Target: cyclase from Actinomycetes

Target sequence: MPTLYIEHPVTDFATWKTAFDRFAGARADAGVRRHRVRRPVDDPAYVVVDLDFDDVAGAERFLGFLKSTVWGSPENAPALAGAPRTRILETAEDHQGSEPSTST

Starting minibinder sequence: SEVERLLARIDEEILELQLKFLARVVVEMESEEEARRFVERNMRNFLINLGLVRGEPDEELLKAMIEELYKRFEKYREAERARRAAAQ

Modelled complex:
């Protein structure tokens, strides 16, 4: 299951989250299966988002929507404070719980 | 026409996402005037962000392109209204 990975600075998290929530329908329409919103522990004015899709083409289309409709419009991205960095990722491993791995 | 030629360059799946987004927002609006301004403003930005037009120097072309997109938008608006009525 590929992931559209997004990170960027924000003016403040609350404003960003309100805007993000308005796109719940757009995420559903684009086929986003789940999302995760994270914040750096040392930077409260920054967000990291994972959006999971059924295929890479869906991730690419939603990225195109974000660029054309959201990030390029202050009305739709009022908290955007810097250029987003993005990657489309494949899942190589996904485990619950971890086994320590040691190498010497 | 040049309008039709330029609109044909738009990725149809990205356009569909954009039009569905607009429909979800405007069906919650009470004012038809505000809904229309919201849609036209977003279509303007969409066309500029795609690099199809430059904005100010291309205003007449931009207006014509928005008018054509608005005709397509109305179908999505009606579909969203129907979807919400059926969910009730």
């Amino acid at each position: 299951m590929p992931t559209l990975y997004i990170e960027h600075p924000v003016t403040d998290f609350a404003t960003w989250k309100t805007a993000f929530d308005r796109f719940a329908g757009a995420r559903a329409d684009a086929g986003v299966r789940r999302h995760r919103v994270r914040r750096p522990v040392d930077d409260p004015a920054y967000v990291v988002v994972d959006l999971d899709f059924d295929d890479v083409a869906g991730a690419e289309r939603f990225l195109g929507f974000l660029k054309s409709t959201v990030w390029g419009s202050p009305e739709n991205a009022p908290a955007l404070a810097g250029a987003p960095r993005t990657r489309i990722l494949e899942t190589a491993e996904d485990h619950q719980g971890s086994e320590p791995s040691t190498s010497t | 026409s040049e309008v039709e030629r330029l609109l044909a360059r738009i990725d149809e799946e990205i356009l569909e996402l954009q039009l569905k987004f607009l429909a979800r927002v405007v069906v919650e609006m009470e004012s038809e005037e505000e809904a229309r301004r919201f849609v036209e403003r977003n279509m303007r930005n969409f066309l500029i962000n795609l690099g199809l037009v430059r904005g100010e120097p291309d205003e007449e072309l931009l207006k014509a392109m928005i008018e054509e997109l608005y005709k397509r938008f109305e179908k999505y608006r009606e579909a969203e209204r129907a979807r919400r009525a059926a969910a009730q």

All structures and binding outcomes described here were computed predictions, not measurements.

## Mutant 1

The I14E+L17S+R24K+F38L mutant was predicted to bind far less avidly than its parent, the starting design. In the parent, binder I14 lay against target R61 and G64, and binder L17 against target D29, A30 and F65. Binder R24 formed a salt bridge with target D29, and binder F38 touched target E75. The mutant could not be placed reliably and was discarded. Making two hydrophobic contact residues polar was a plausible cause, although no replacement was tested alone.

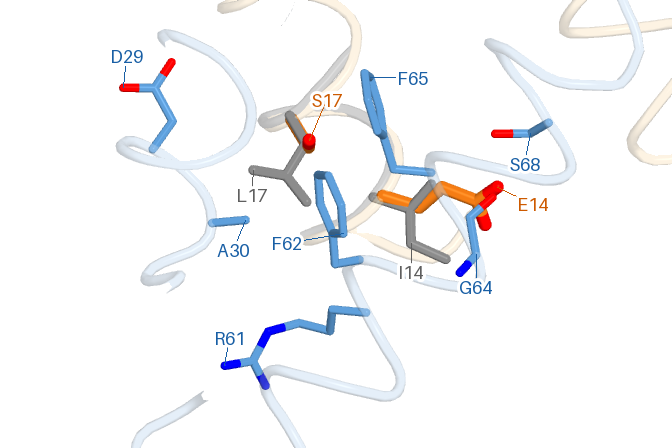
Binder L17S and I14E, overlaid on the parent's pose near target D29, A30, R61, G64 and F65, with old side chains gray, new ones orange and target residues blue. Each close-up shows one of several predicted models, with close polar atoms joined by dashes; a bond that most other predictions lack is treated as absent in the text.

## Mutant 2

With N49D+L50K, predicted affinity fell sharply, and the parent was kept. Binder N49 had hydrogen-bonded to the backbone of target S68 and G72, while binder L50 rested on S68. The new aspartate only grazed S68, and the lysine found no lasting partner. Unlike asparagine, a charged aspartate side chain cannot donate a hydrogen bond, which may have loosened the hold on the backbone. A new hydrogen bond from binder Q18 to target T69 did not compensate.

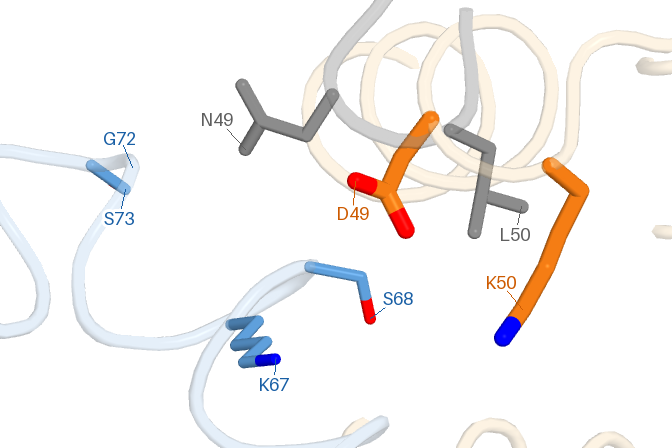
Binder N49D and L50K beside target K67, S68, G72 and S73.

## Mutant 3

The modelled complex bearing F21E+N42D was much looser than the parent's, and neither replacement was retained. Binder F21 had nestled among target F23, F65, T69 and N76, and binder N42 had hydrogen-bonded to N76. No dependable binding geometry emerged for the mutant. Burying a carboxylate beside two phenylalanines would probably be costly, and the second new charge may have added to the penalty.

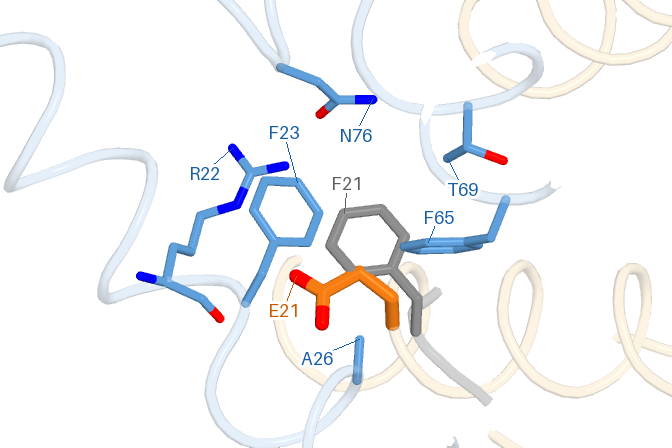
Binder F21E with target F23, F65, T69 and N76.

## Mutant 4

The binder with Q18K+F21Y was predicted to underperform the parent by a wide margin and was dropped. Binder Y21 kept the phenylalanine's contacts and added a hydrogen bond to target N76, while binder K18 formed one to target T69. However, binder N49 and L50, on helix 3, both lost their hold on target S68. The new polar bonds on helix 2 thus seemed to come at the expense of the neighbouring helix's fit.

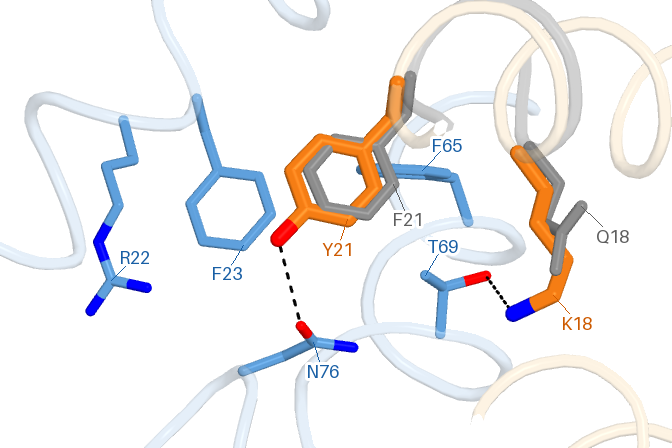
Binder F21Y and Q18K near target F23, F65, T69 and N76.

## Mutant 5

Computed binding by the F21L+F38W mutant trailed far behind that of the parent, which remained in place. Its position on the target was too uncertain to assign contacts. Leucine may have covered target F23 and F65 less fully than the flat ring of binder F21, or the bulkier tryptophan may have fitted poorly where binder F38 had met target E75.

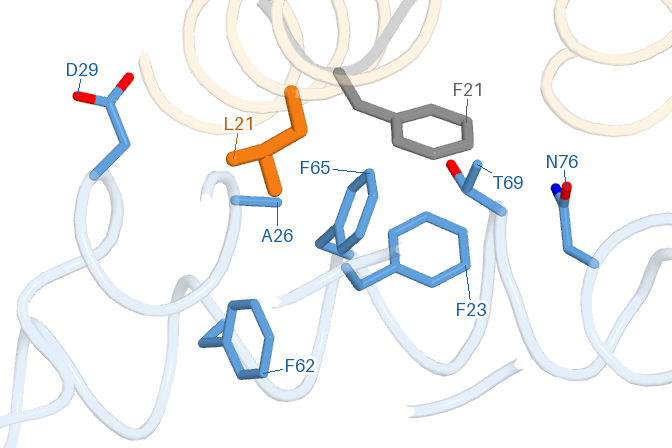
Binder F21L among target F23, A26, F65, T69 and N76.

## Mutant 6

F21W+N42Q was expected to strengthen the complex, and this mutant became the parent. Binder W21 preserved the contacts with target F23, F65, T69 and N76 and also reached A26. Binder Q42, one methylene longer than asparagine, hydrogen-bonded to target E75 as well as N76. Elsewhere, binder L17 gained contact with target R61, while binder F38 drew back from target E75. Both replacements extended a side chain while keeping its character, which plausibly helped, but their contributions could not be separated.

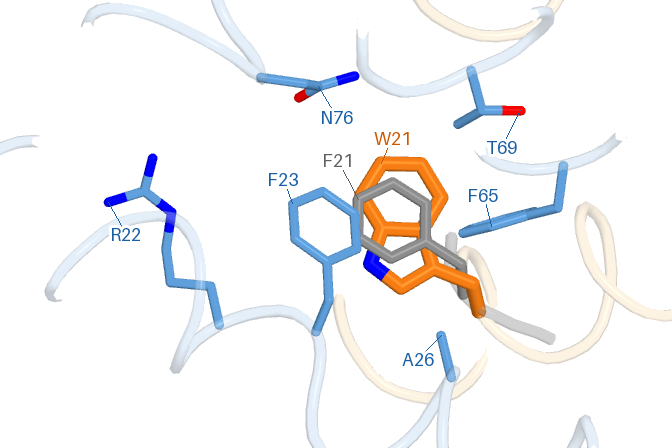
Binder F21W among target F23, A26, F65, T69 and N76.

## Mutant 7

The R24L+R41Q mutant was predicted to bind much less avidly than the new parent and was set aside. Binder R24 and R41 had formed salt bridges with target D29 and E75, respectively. With both arginines gone, no reliable arrangement of the complex was found. This suggested that pairing with at least one of these acidic target residues mattered.

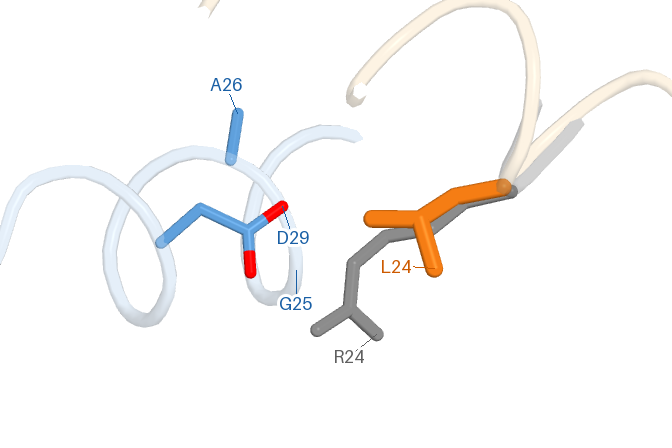
Binder R24L, overlaid on the parent's pose, beside target G25, A26 and D29.

## Mutant 8

With W21V+R24H, computed affinity dropped steeply, so the parent stood. The mutant had no well-defined placement. Valine was probably too short to span the target surface from F23 to N76 that binder W21 had covered, and it also favors helices less. Histidine, shorter than arginine and mostly neutral, was unlikely to sustain the salt bridge with target D29.

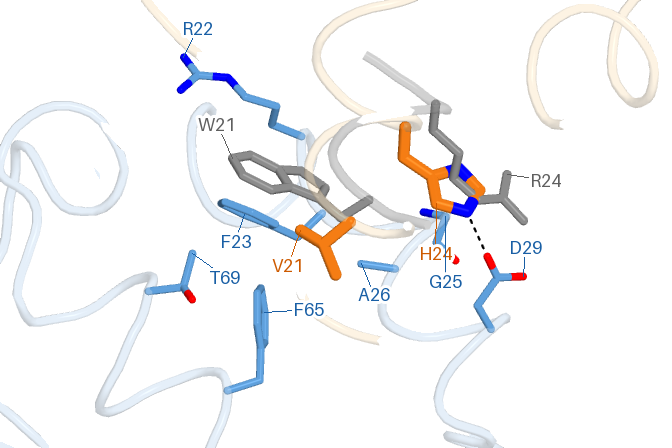
Binder W21V and R24H near target F23, G25, D29 and F65.

## Mutant 9

The complex bearing Q18F+K20V+Q42K+F46L was predicted to be far looser than the parent's, and the set was rejected. In the parent, binder Q18, K20 and F46 touched target T69, D29 and S68, respectively, and binder Q42 hydrogen-bonded to target E75 and N76. The mutant could not be positioned with confidence, so the contacts did not reveal which replacement was responsible.

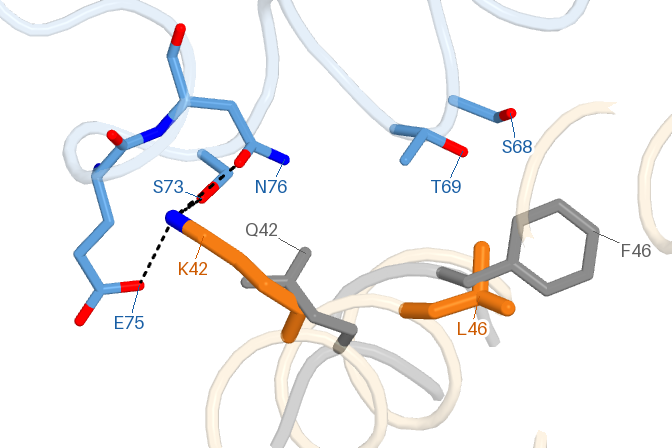
Binder Q42K and F46L with target S68, T69, E75 and N76.

## Mutant 10

The binder with L17F+R24Q+F38H+Q42L greatly underperformed the parent in predicted binding and was not kept. It also shifted on the target. Binder L17 had contacted target D29, A30, R61 and F65, whereas F17 met A83 and R85. Binder Q24 lost the bridge to target D29, binder H38 bonded to the backbone of target W71 and G72, and binder L42 lay against target L80. These new contacts apparently made a poor substitute for the original ones.

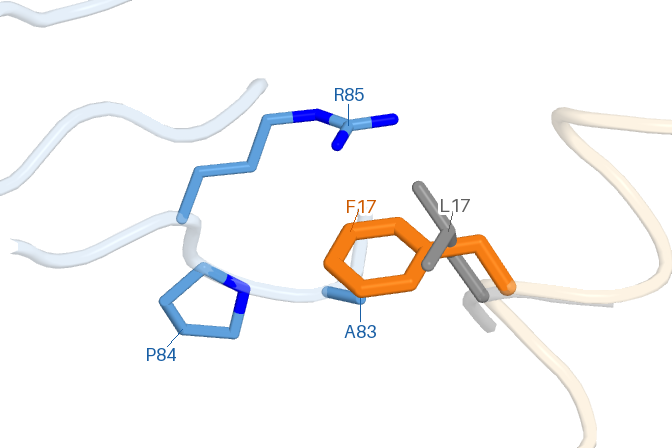
Binder L17F near target A83, P84 and R85, with the parent overlaid on the new pose.

## Mutant 11

Modelled binding by the E13L+R41Q mutant trailed that of the parent, which was retained. Binder L13 still touched target R61 but could not form the glutamate's salt bridge, and binder Q41 no longer engaged target E75. Binder L17 exchanged target R61 for F62. The loss of either ion pair could have accounted for the decline.

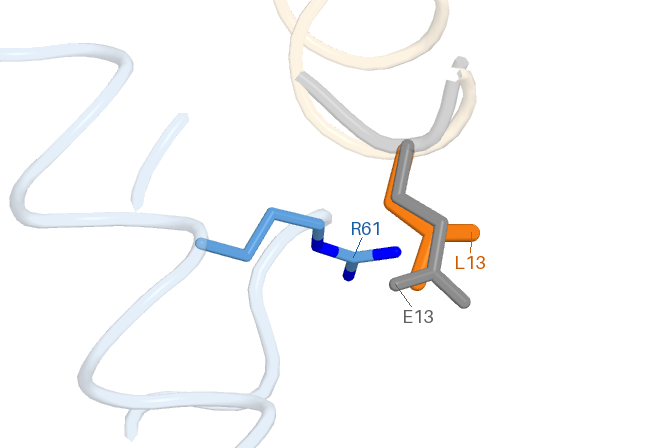
Binder E13L beside target R61.

## Mutant 12

E13G+A64E was expected to tighten the complex, and both replacements were carried forward. Binder G13 gave up the salt bridge with target R61 and scarcely reached it, while binder L17 added target F62 without losing R61. Binder position 64, on helix 4, made no persistent target contact before or after. Better seating of L17 may have contributed, but the cause was not isolated. The bridge to R61 appeared dispensable, making R41Q the likelier liability in mutant 11.

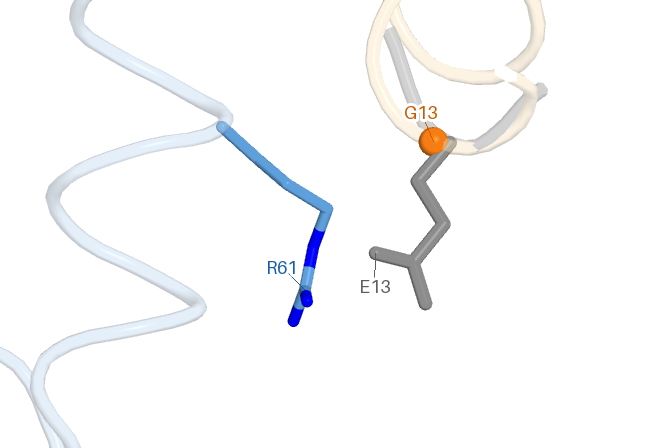
Binder E13G beside target R61.

## Mutant 13

The G13Q+K20R+F46L+L50M mutant was predicted to bind far less avidly than the parent and was discarded. Binder Q13 gained a hydrogen bond to target R61, and binder R20 a salt bridge with target D29. However, binder L46 and M50 only brushed target S68, on which their predecessors had rested, and binder I14 lost target R61. The added polar bonds seemingly could not offset the poorer packing.

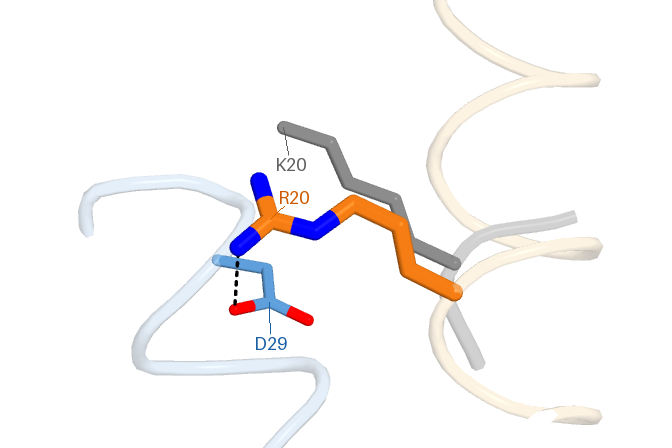
Binder K20R beside target D29.

## Mutant 14

With R9Q+L19M, predicted affinity stayed about the same, and the parent was kept. Neither binder position 9, on helix 1, nor position 19, on helix 2, engaged the target consistently before or after replacement. The neutral outcome fitted their lack of a direct role at the interface.

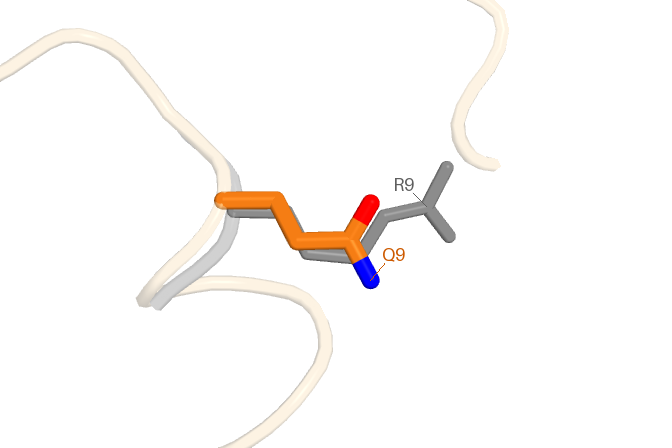
Binder R9Q, with no target residue near enough to be drawn.

## Mutant 15

The computed complex bearing R24V+F46Y was much looser than the parent's, and the pair was dropped. Binder V24 lost the arginine's contact with target G25 and its salt bridge with D29. Binder Y46 stayed against target S68, but binder L50 came away from it, while binder I14 gained target F65. The missing bridge was a likely contributor, although the added hydroxyl may also have disturbed the fit around S68.

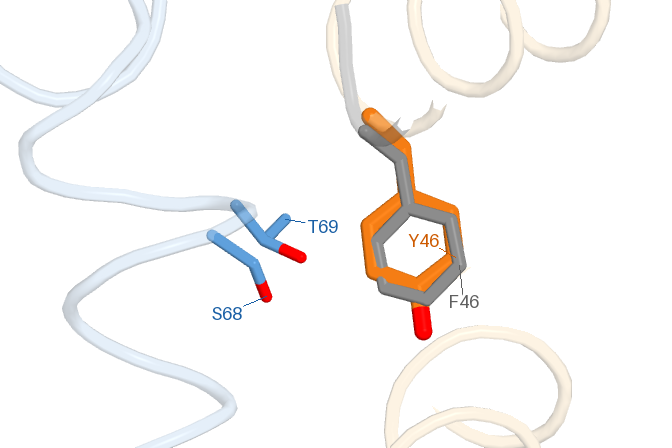
Binder F46Y near target S68 and T69.

## Mutant 16

The binder with K20R+L50H was predicted to underperform the parent and was not adopted. Binder R20 again added a salt bridge to the existing contact with target D29, while binder H50 only skimmed target S68. As in mutant 13, an extra ion pair did not rescue a design lacking L50, suggesting that leucine's nonpolar, branched shape suited this spot.

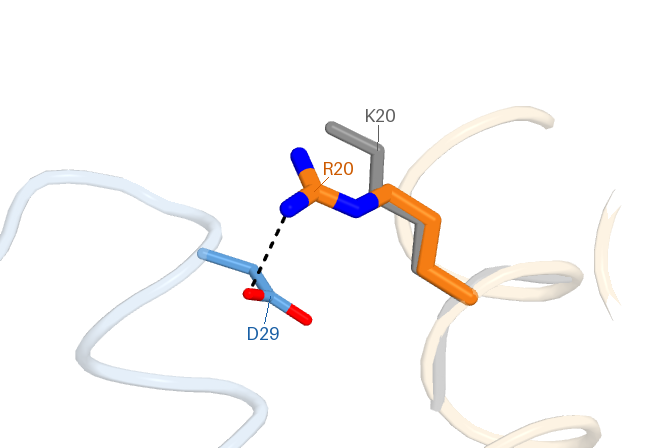
Binder K20R next to target D29.

## Mutant 17

Predicted binding by the Q42I+N45M mutant fell far short of the parent's, so neither replacement was kept. Binder I42 lost the hydrogen bonds to target E75 and N76 and made only glancing contacts. Binder M45 settled against target S73, which the asparagine had hardly reached. That gain probably counted for less than losing an amide able both to donate and to accept hydrogen bonds at this polar loop.

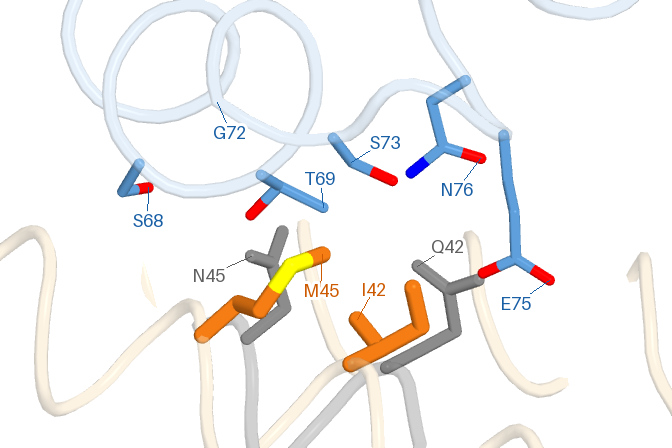
Binder Q42I and N45M near target T69, S73, E75 and N76.

## Mutant 18

E4R+Q18H+L62I+K75G was expected to strengthen the complex, and all four replacements were kept. Binder H18 maintained the contact with target T69 and added a hydrogen bond to it. Binder positions 4, 62 and 75 had no stable target contacts in either design. H18 offered the most direct explanation, but indirect effects of the others could not be excluded, and a bond to T69 had not been sufficient in mutants 2 and 4.

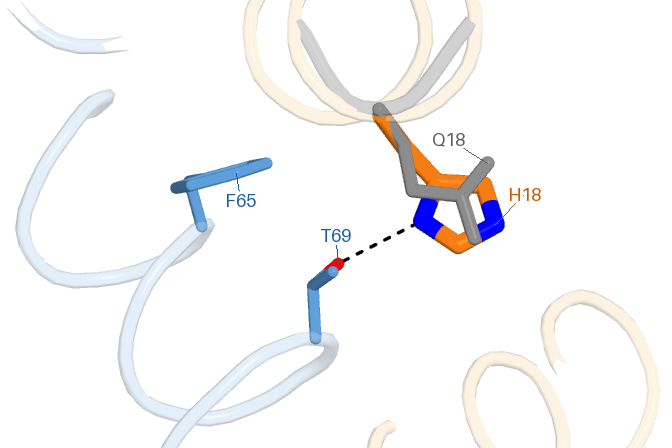
Binder Q18H beside target F65 and T69.

## Final design and interface preferences

Mutant 18 was the best design overall and was predicted to bind far better than the starting minibinder. It carried E4R+E13G+Q18H+F21W+N42Q+L62I+A64E+K75G.

Final sequence: SEVRRLLARIDEGILELHLKWLARVVVEMESEEEARRFVERQMRNFLINLGLVRGEPDEELIKEMIEELYKRFEGYREAERARRAAAQ

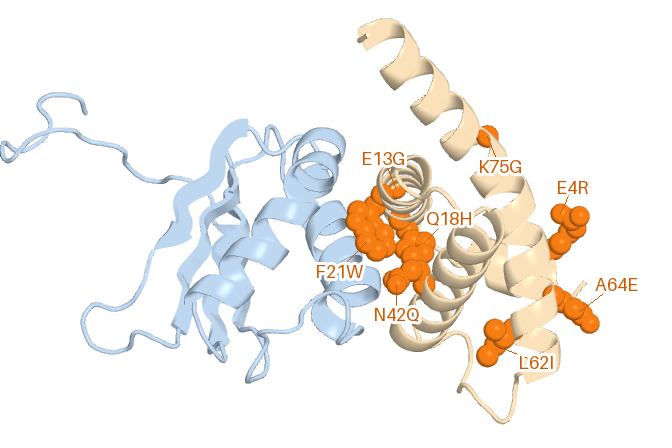
The whole final complex, with the target pale blue, the binder pale orange and side chains that differ from the start as orange spheres.

Because every mutant combined replacements, preferences at single positions remained inferences. On binder helix 2, the predictions favored a hydrophobic ridge: I14 against target R61 and G64, L17 against target A30, F62 and F65, and a large aromatic residue, preferably W21, against target F23, F65, T69 and N76. Alongside it, binder H18 supplied a hydrogen bond to target T69, and binder K20 lay against target D29.

Around this ridge, they favored long cationic side chains, binder R24 and R41, opposite target D29 and E75. On helix 3 they favored neutral amides, with binder Q42 bonding to target E75 and N76 and binder N49 to the backbone of target S68, together with nonpolar F46 and L50 resting on S68.

The predictions argued against polar residues at binder positions 14 and 17, smaller or charged residues at 21, loss of either arginine, and charged or aliphatic residues at 42 or aspartate at 49. A salt bridge to target R61 was not required. Overall, they favored preserving close packing around target S68 over gaining hydrogen bonds or ion pairs at its expense.